Substitutions in a minibinder against a bacterial thioesterase domain

A binder at this site must cover greasy side chains on helices and strands, satisfy exposed backbone groups, and accommodate arginines and acidic residues close by. Burying the first kind of surface is favorable, but burying polar groups without a partner carries a cost. The target is a thioesterase domain-containing protein from candidate phyla bacteria, and the binder has 82 residues.

Target sequence: MYLIRCYTPARVRGPAGAAHGGIVAAYLDEILGAAVVRATGRISVTGELTVRDVRPAPTETPLLGRGRLVADHGRYVDVEGSLEEFDAARVVATARGRFFPFATAGVTPGSAAS

Starting binder: QRVPRDFGLYYLPYIPAGLPPPLRILIVDGDEETARRIFRRAIDETERRLRELAGRLRTPAERAAARAALLREAVARYAAQQ

Folding the sequences together gives this model.
Amino acid sequence: MYLIRCYTPARVRGPAGAAHGGIVAAYLDEILGAAVVRATGRISVTGELTVRDVRPAPTETPLLGRGRLVADHGRYVDVEGSLEEFDAARVVATARGRFFPFATAGVTPGSAAS
Amino acid sequence: QRVPRDFGLYYLPYIPAGLPPPLRILIVDGDEETARRIFRRAIDETERRLRELAGRLRTPAERAAARAALLREAVARYAAQQ
Repeated sequence: MYLIRCYTPARVRGPAGAAHGGIVAAYLDEILGAAVVRATGRISVTGELTVRDVRPAPTETPLLGRGRLVADHGRYVDVEGSLEEFDAARVVATARGRFFPFATAGVTPGSAAS
Repeated sequence: QRVPRDFGLYYLPYIPAGLPPPLRILIVDGDEETARRIFRRAIDETERRLRELAGRLRTPAERAAARAALLREAVARYAAQQ
């Protein structure tokens, strides 16, 4: 039995009220993937993701993400996006990615109705 | 309304403090001005309702769950009104 509960009472979140950088990257990966679905109608896998942290991302605070297709190369697409504070419009991180579409997104109401 | 197909607005309501829960983003289709208006109204309503519940929500996890549920419902409602 390994001590999972010994994980990290000493593990800190980032600066007071700020999210861990890996969490920010995970949200940007999701945002860019959603942008691929919107632009191509297809779900994809991430080939590359580059995140530039601009400032601490606050926890428990509204944020706004953006994503758009930069280039469509057929087998893969390049996308970019950002995450910003909703009220202050201050950018907290930007991202670029290379995504590989592999299947048509489902016909669920959310994906088809937009 | 003419939003480019490669343009999207994605709301990340709140990054929770601590280790990651399942990722949740709220997506509103349309132009940025409309999406920001929907999100603004939903945020303001959600925060008002959370203040009304403050005595009943004892932990950060309870507050985060309540906020996520209230925000999802409000975004859906205001988006349907557009």

Every structure and outcome here is computed, not measured in an assay. Each step modifies the baseline, the best design so far, and substitutions carry forward only if they improve on it. Residues belong to the binder unless marked as the target's.

Bearing F7M and Y14F, the binder is predicted to bind with about unchanged strength. Loop position 7 trades a glancing contact with target G67 for one with target R38. Although the pose shifts, F14 lies against target E60, T61 and P62 as tyrosine does, suggesting that the hydroxyl is dispensable.

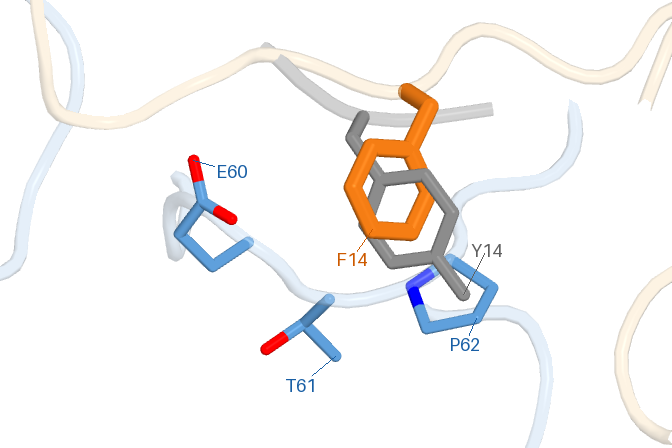
Y14F beside target E60, T61 and P62, with the old side chain gray, the new one orange and target residues blue. Only one of the repeated predictions is pictured each time, with dashes for its possible hydrogen bonds; only those that persist from model to model count as bonds in the text.

Carrying F7E and L12D, the binder is predicted to bind worse than the baseline. Strand residue L12 rests on target Y27 and L83, whereas neither new acid finds a steady partner. The pose moves, and I15 loses its backbone hydrogen bond to target E60. A carboxylate probably suits that greasy patch poorly, though F7E may contribute.

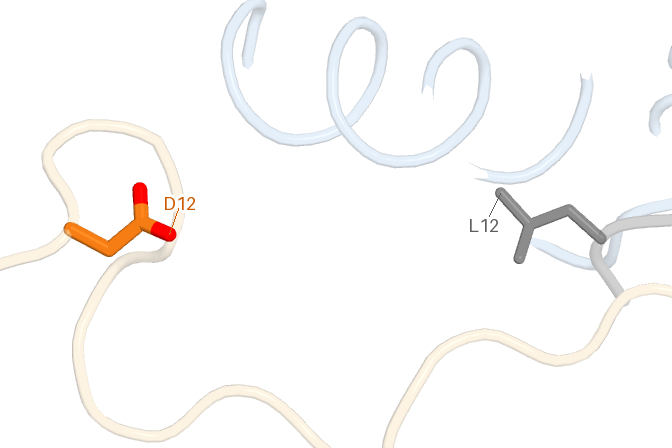
L12D, with the old binder laid onto the new pose and no target residue near enough to draw.

Checked in silico, I15T with F39N looks like a large downgrade. In the baseline, loop residue I15 nestles among target A19, Y27, T59 and L63, while helix residue F39 covers target L64 and F86. The variant cannot be placed reliably, plausibly because two hydrophobic anchors turn polar at once.

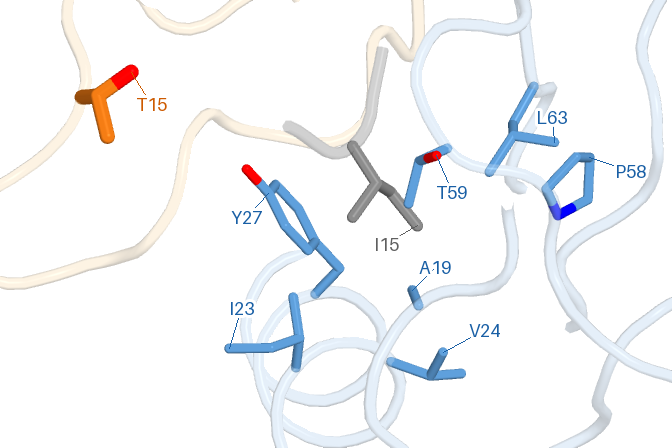
I15T laid onto the earlier design's pose, near target A19, I23, Y27, T59 and L63.

The variant with F7M and R67F is expected to bind less strongly than the baseline. M7 makes no lasting contact. In the second helix, R67 gives up its salt bridge to target E60, and the phenylalanine meets target Y7 in a shifted pose. The lost charge pair is a likely cause.

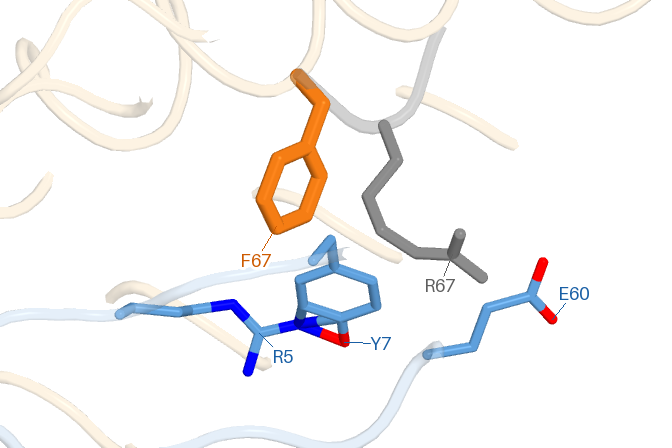
R67F with target R5, Y7 and E60.

With Y10W and A17T, predicted binding strength stays about the same. Strand residue Y10 touches target I31, A34, G65 and R66 and hydrogen bonds to the target backbone; tryptophan keeps only the contact with R66. T17 retains the backbone hydrogen bond to target E60 and adds packing there. This and new contacts elsewhere, including V3 on target A39, may offset the loss.

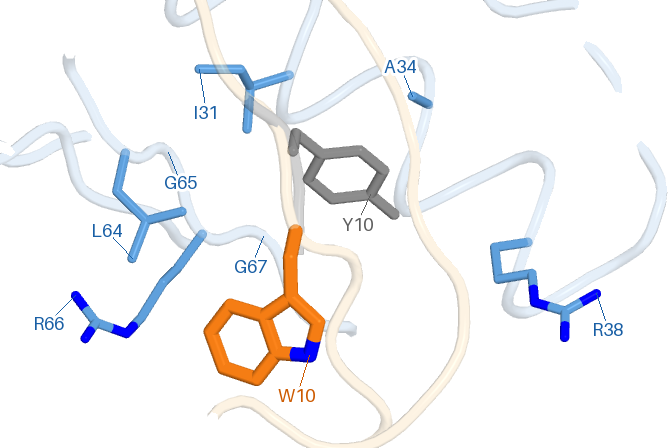
Y10W among target I31, A34, G65 and R66.

Carrying Y14R and I25M, the binder fares worse than the baseline in the prediction. The substitutions replace a ring lying along target E60 to P62 and a branched loop side chain on target Y27, E30 and I31. Both newcomers are long and flexible, but without a dependable pose the cause remains open.

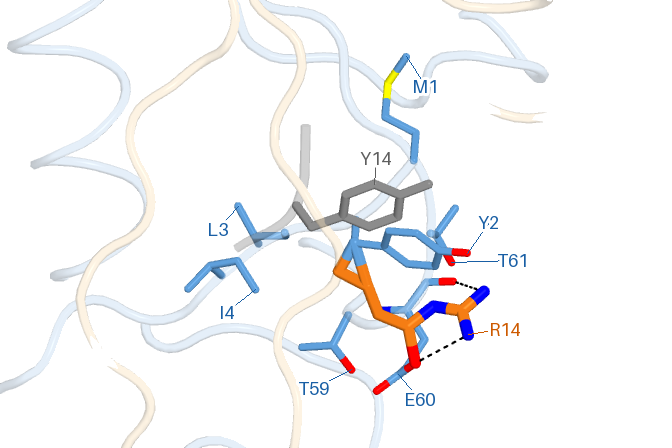
Y14R near target T59, E60 and T61.

F7L with G8A looks like a wash in the computation. L7 only grazes target R68, and A8 loses the backbone hydrogen bond that glycine makes with target G67. New packing by L23 on target C6 and I27 on target R38 may compensate.

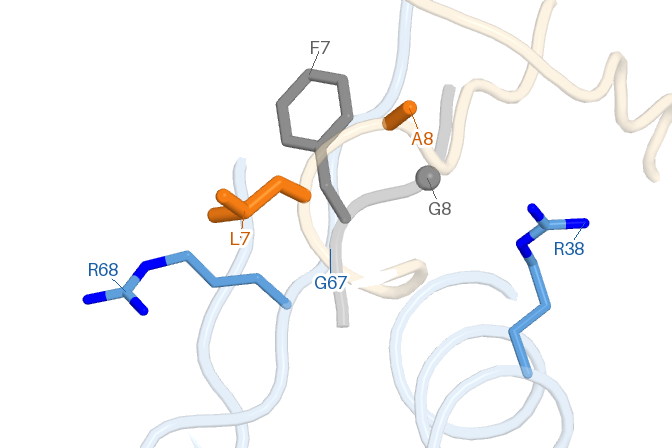
F7L and G8A near target R38, G67 and R68.

The G8L and R36W variant is modelled as binding less strongly than the baseline. The pose shifts, and L8 merely brushes target G67. In the first helix, W36 lies against target F86 but forfeits arginine's salt bridge to target E84 and hydrogen bond to the target F86 backbone. Those bonds may be worth more than relief from the like charge of target R66.

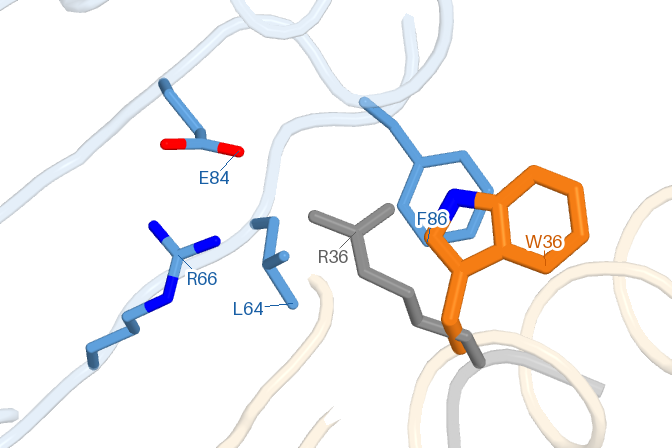
R36W among target L64, R66, E84 and F86.

Bearing D29Y, the binder has a predicted strength much like the baseline's. This loop position exchanges a salt bridge with target R38 for packing against the same arginine, with a shift in pose. Either a carboxylate or a ring seems an acceptable partner.

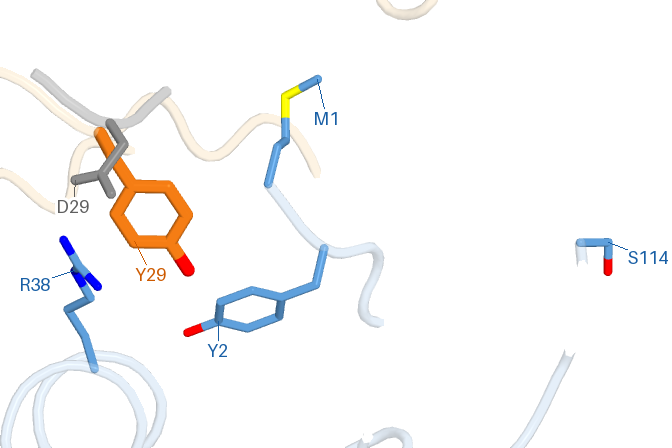
D29Y with target M1, Y2, R38 and S114.

Carrying P13Q and I25L, the binder is predicted to bind better, and this becomes the baseline. Proline has no amide hydrogen to donate and only skims the target. Q13 forms a backbone hydrogen bond with target L63 and lies against target Y27, while L25 loses isoleucine's steady contacts. The binder's strand also settles differently: Y11 takes over from Y10 at target I31, A34 and G65, and F7 now rests on target G67 and R68. Better strand pairing is a plausible explanation, though neither substitution is tested alone.

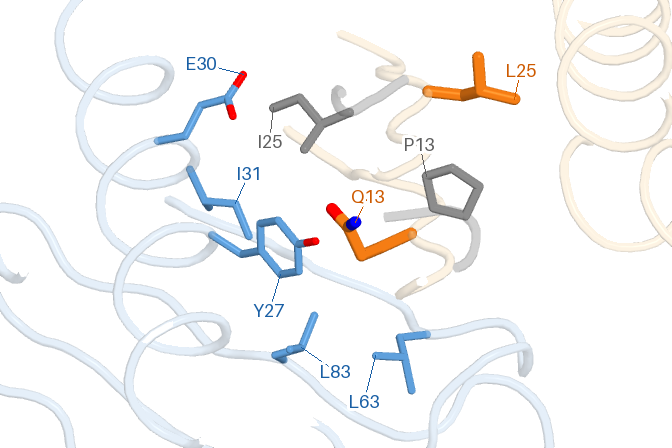
P13Q and I25L with target Y27, E30, I31, L63 and L83.

Checked in silico, Y10M with R40K looks like a downgrade. M10 adds target L64 to its contact with target R66. K40, in the first helix, stays on target F86 but loses the salt bridge to target D87, and F7 loses contacts too. Keeping a positive charge need not preserve a salt bridge, perhaps because lysine lacks arginine's reach and forked tip.

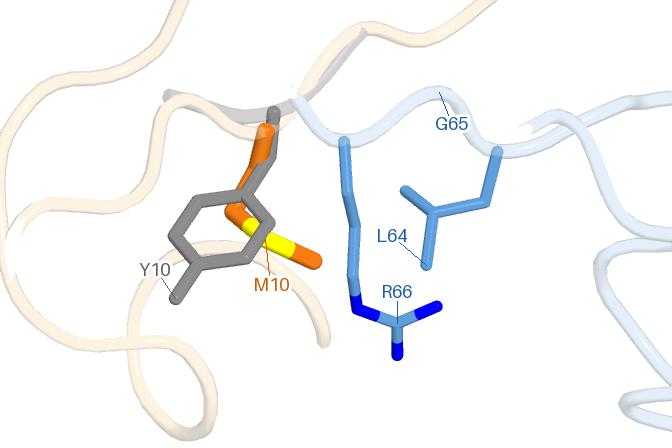
Y10M beside target L64, G65 and R66.

The R36K and R40Y variant is expected to bind less strongly than the baseline. K36 remains near the like charge of target R66 but no longer bonds to target E84 or the target F86 backbone. Y40 keeps the packing on target F86 without the salt bridge to target D87, and F7 again loses contacts.

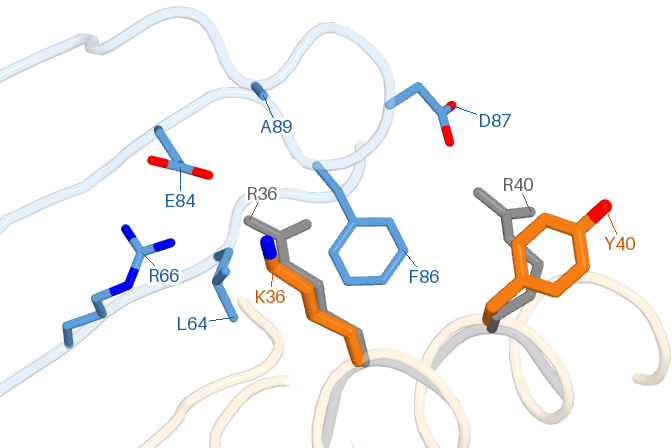
R36K and R40Y near target R66, E84, F86 and D87.

Bearing R40Y alone, the binder is predicted to bind less strongly. This substitution therefore suffices for a loss. The ring still meets target F86, which points to the missing salt bridge with target D87, although distant F7 also lets go of target R66, G67 and R68.

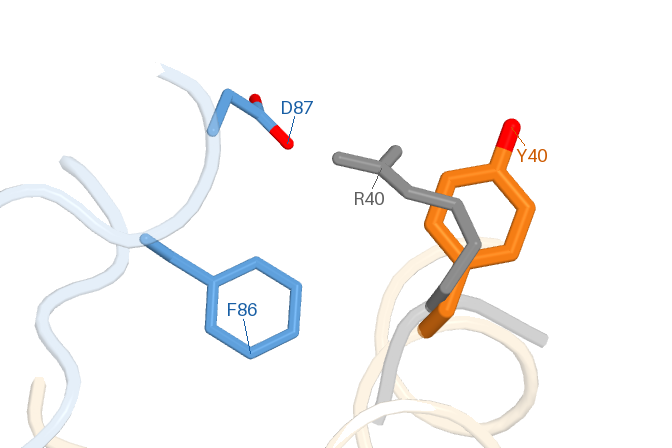
R40Y beside target F86 and D87.

With Y11F and D31P, the binder is expected to bind better, and both substitutions join the baseline. F11 keeps tyrosine's packing on target I31, A34 and G65 and its backbone hydrogen bond, and adds target R66. Position 31 has no steady target contact before or after. Shedding a hydroxyl may suit this apolar spot, or proline may stiffen its loop; the contacts cannot decide.

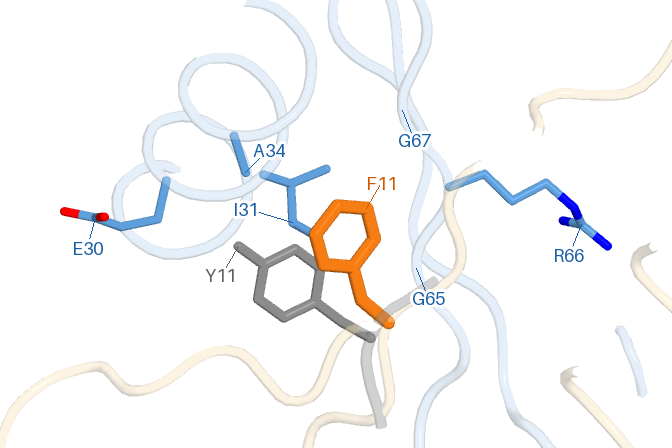
Y11F among target I31, A34, G65 and R66.

Y14V looks like an upgrade in the computation and is carried forward. Valine touches target E60, T61 and P62, just as tyrosine does, and neighboring Q13 gains a hydrogen bond to target Y27. A compact, branched side chain may help the chain lie extended at the end of the strand.

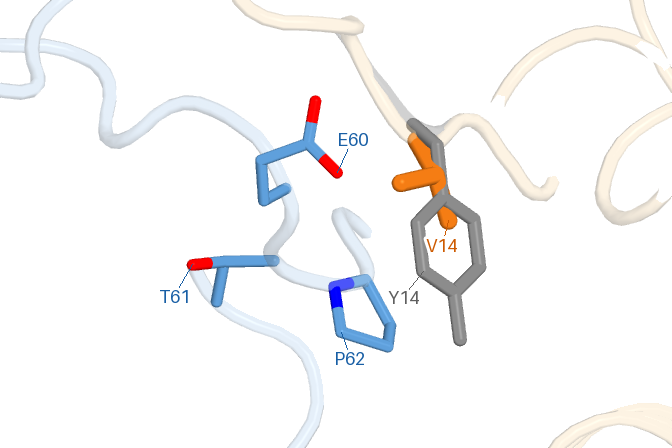
Y14V beside target E60, T61 and P62.

The L19Y and R40V variant is modelled as binding less strongly than the baseline. Loop position 19 only grazes the target with either side chain. V40 touches target F86 but cannot pair with target D87, consistent with the other replacements of R40. Q13 also loses its hydrogen bond to target Y27.

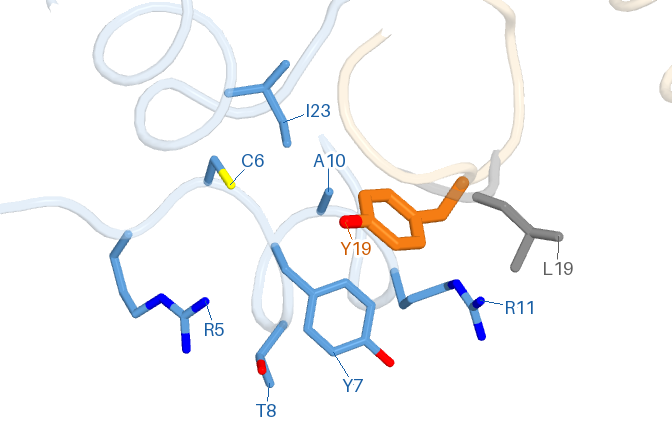
L19Y near target C6, T8 and R11.

Bearing V14W, the binder is predicted to bind less strongly. Tryptophan retains valine's contacts and even adds a hydrogen bond to the backbone of target E60, but F7 comes away from target R66, G67 and R68. Bulk at one end of the strand may disturb the seating of the other.

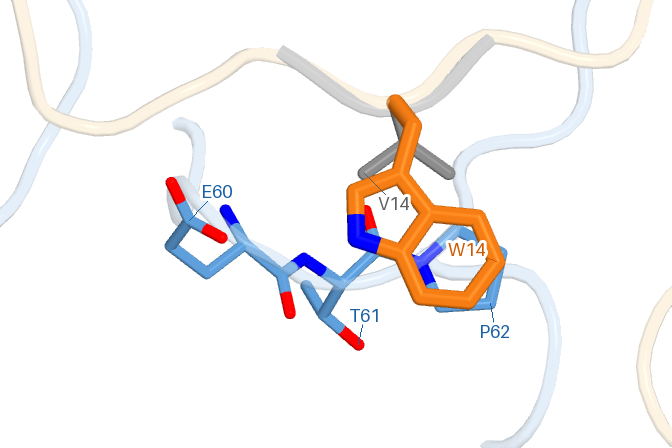
V14W beside target E60, T61 and P62.

Carrying F7G and G8W, the binder is predicted to bind better, and the pair is kept. W8 takes over phenylalanine's place on target R66, G67 and R68 and extends to target E80. Both new residues hydrogen bond through their backbones to target R38, while R5 and D6 gain packing on target A39 and L69, respectively. The broad indole probably suits the flat surface over a glycine flanked by arginines, and G7 may let the loop turn, but their contributions are not separated.

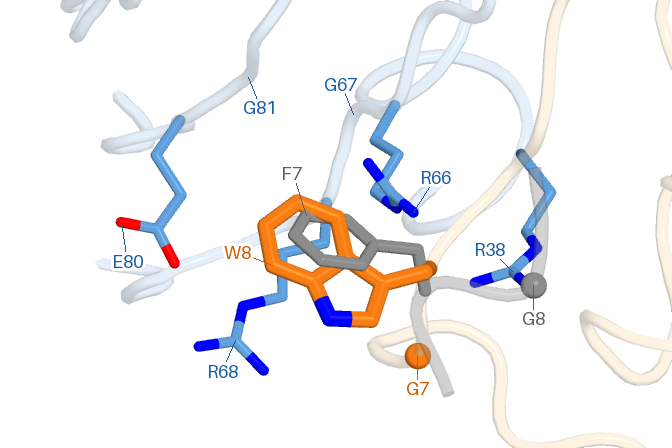
F7G and G8W with target R38, R66, G67, R68 and E80.

This last variant is the best overall, combining F7G, G8W, Y11F, P13Q, Y14V, I25L and D31P. It is predicted to bind far better than the starting design, with a confidently modelled interface.

Final binder: QRVPRDGWLYFLQVIPAGLPPPLRLLIVDGPEETARRIFRRAIDETERRLRELAGRLRTPAERAAARAALLREAVARYAAQQ

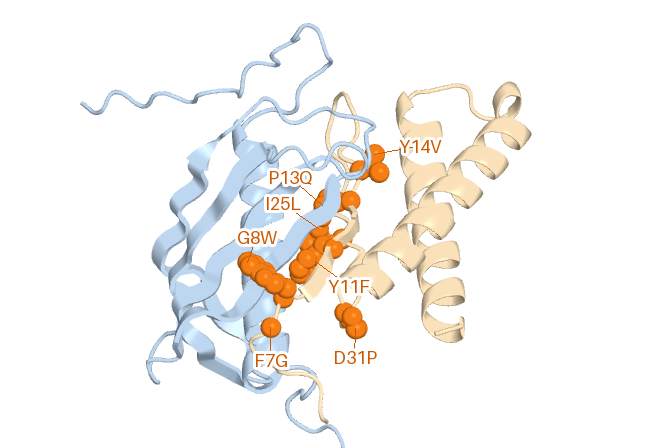
The final complex, with the target pale blue, the binder pale orange and side chains that differ from the start as orange spheres.

The predictions favor a binder strand that pairs with the target backbone at L63, G65 and G67, with a residue able to donate a backbone hydrogen bond at position 13. Around it they favor tryptophan at 8 alongside glycine at 7, phenylalanine at 11 against target I31 and A34, and compact valine at 14. Hydrophobic I15 and F39 appear to anchor the interface, and L25 packs on the target helix in the final model. Arginines at 36, 40 and 67 pair with target E84, D87 and E60, with the clearest evidence for R40. Tryptophan at 14 and tyrosine at 40 are each disfavored alone. On the weaker evidence of paired substitutions, the predictions also argue against an acid at 12, polar residues at 15 and 39, and replacing those arginines, even with lysine at 36 or 40.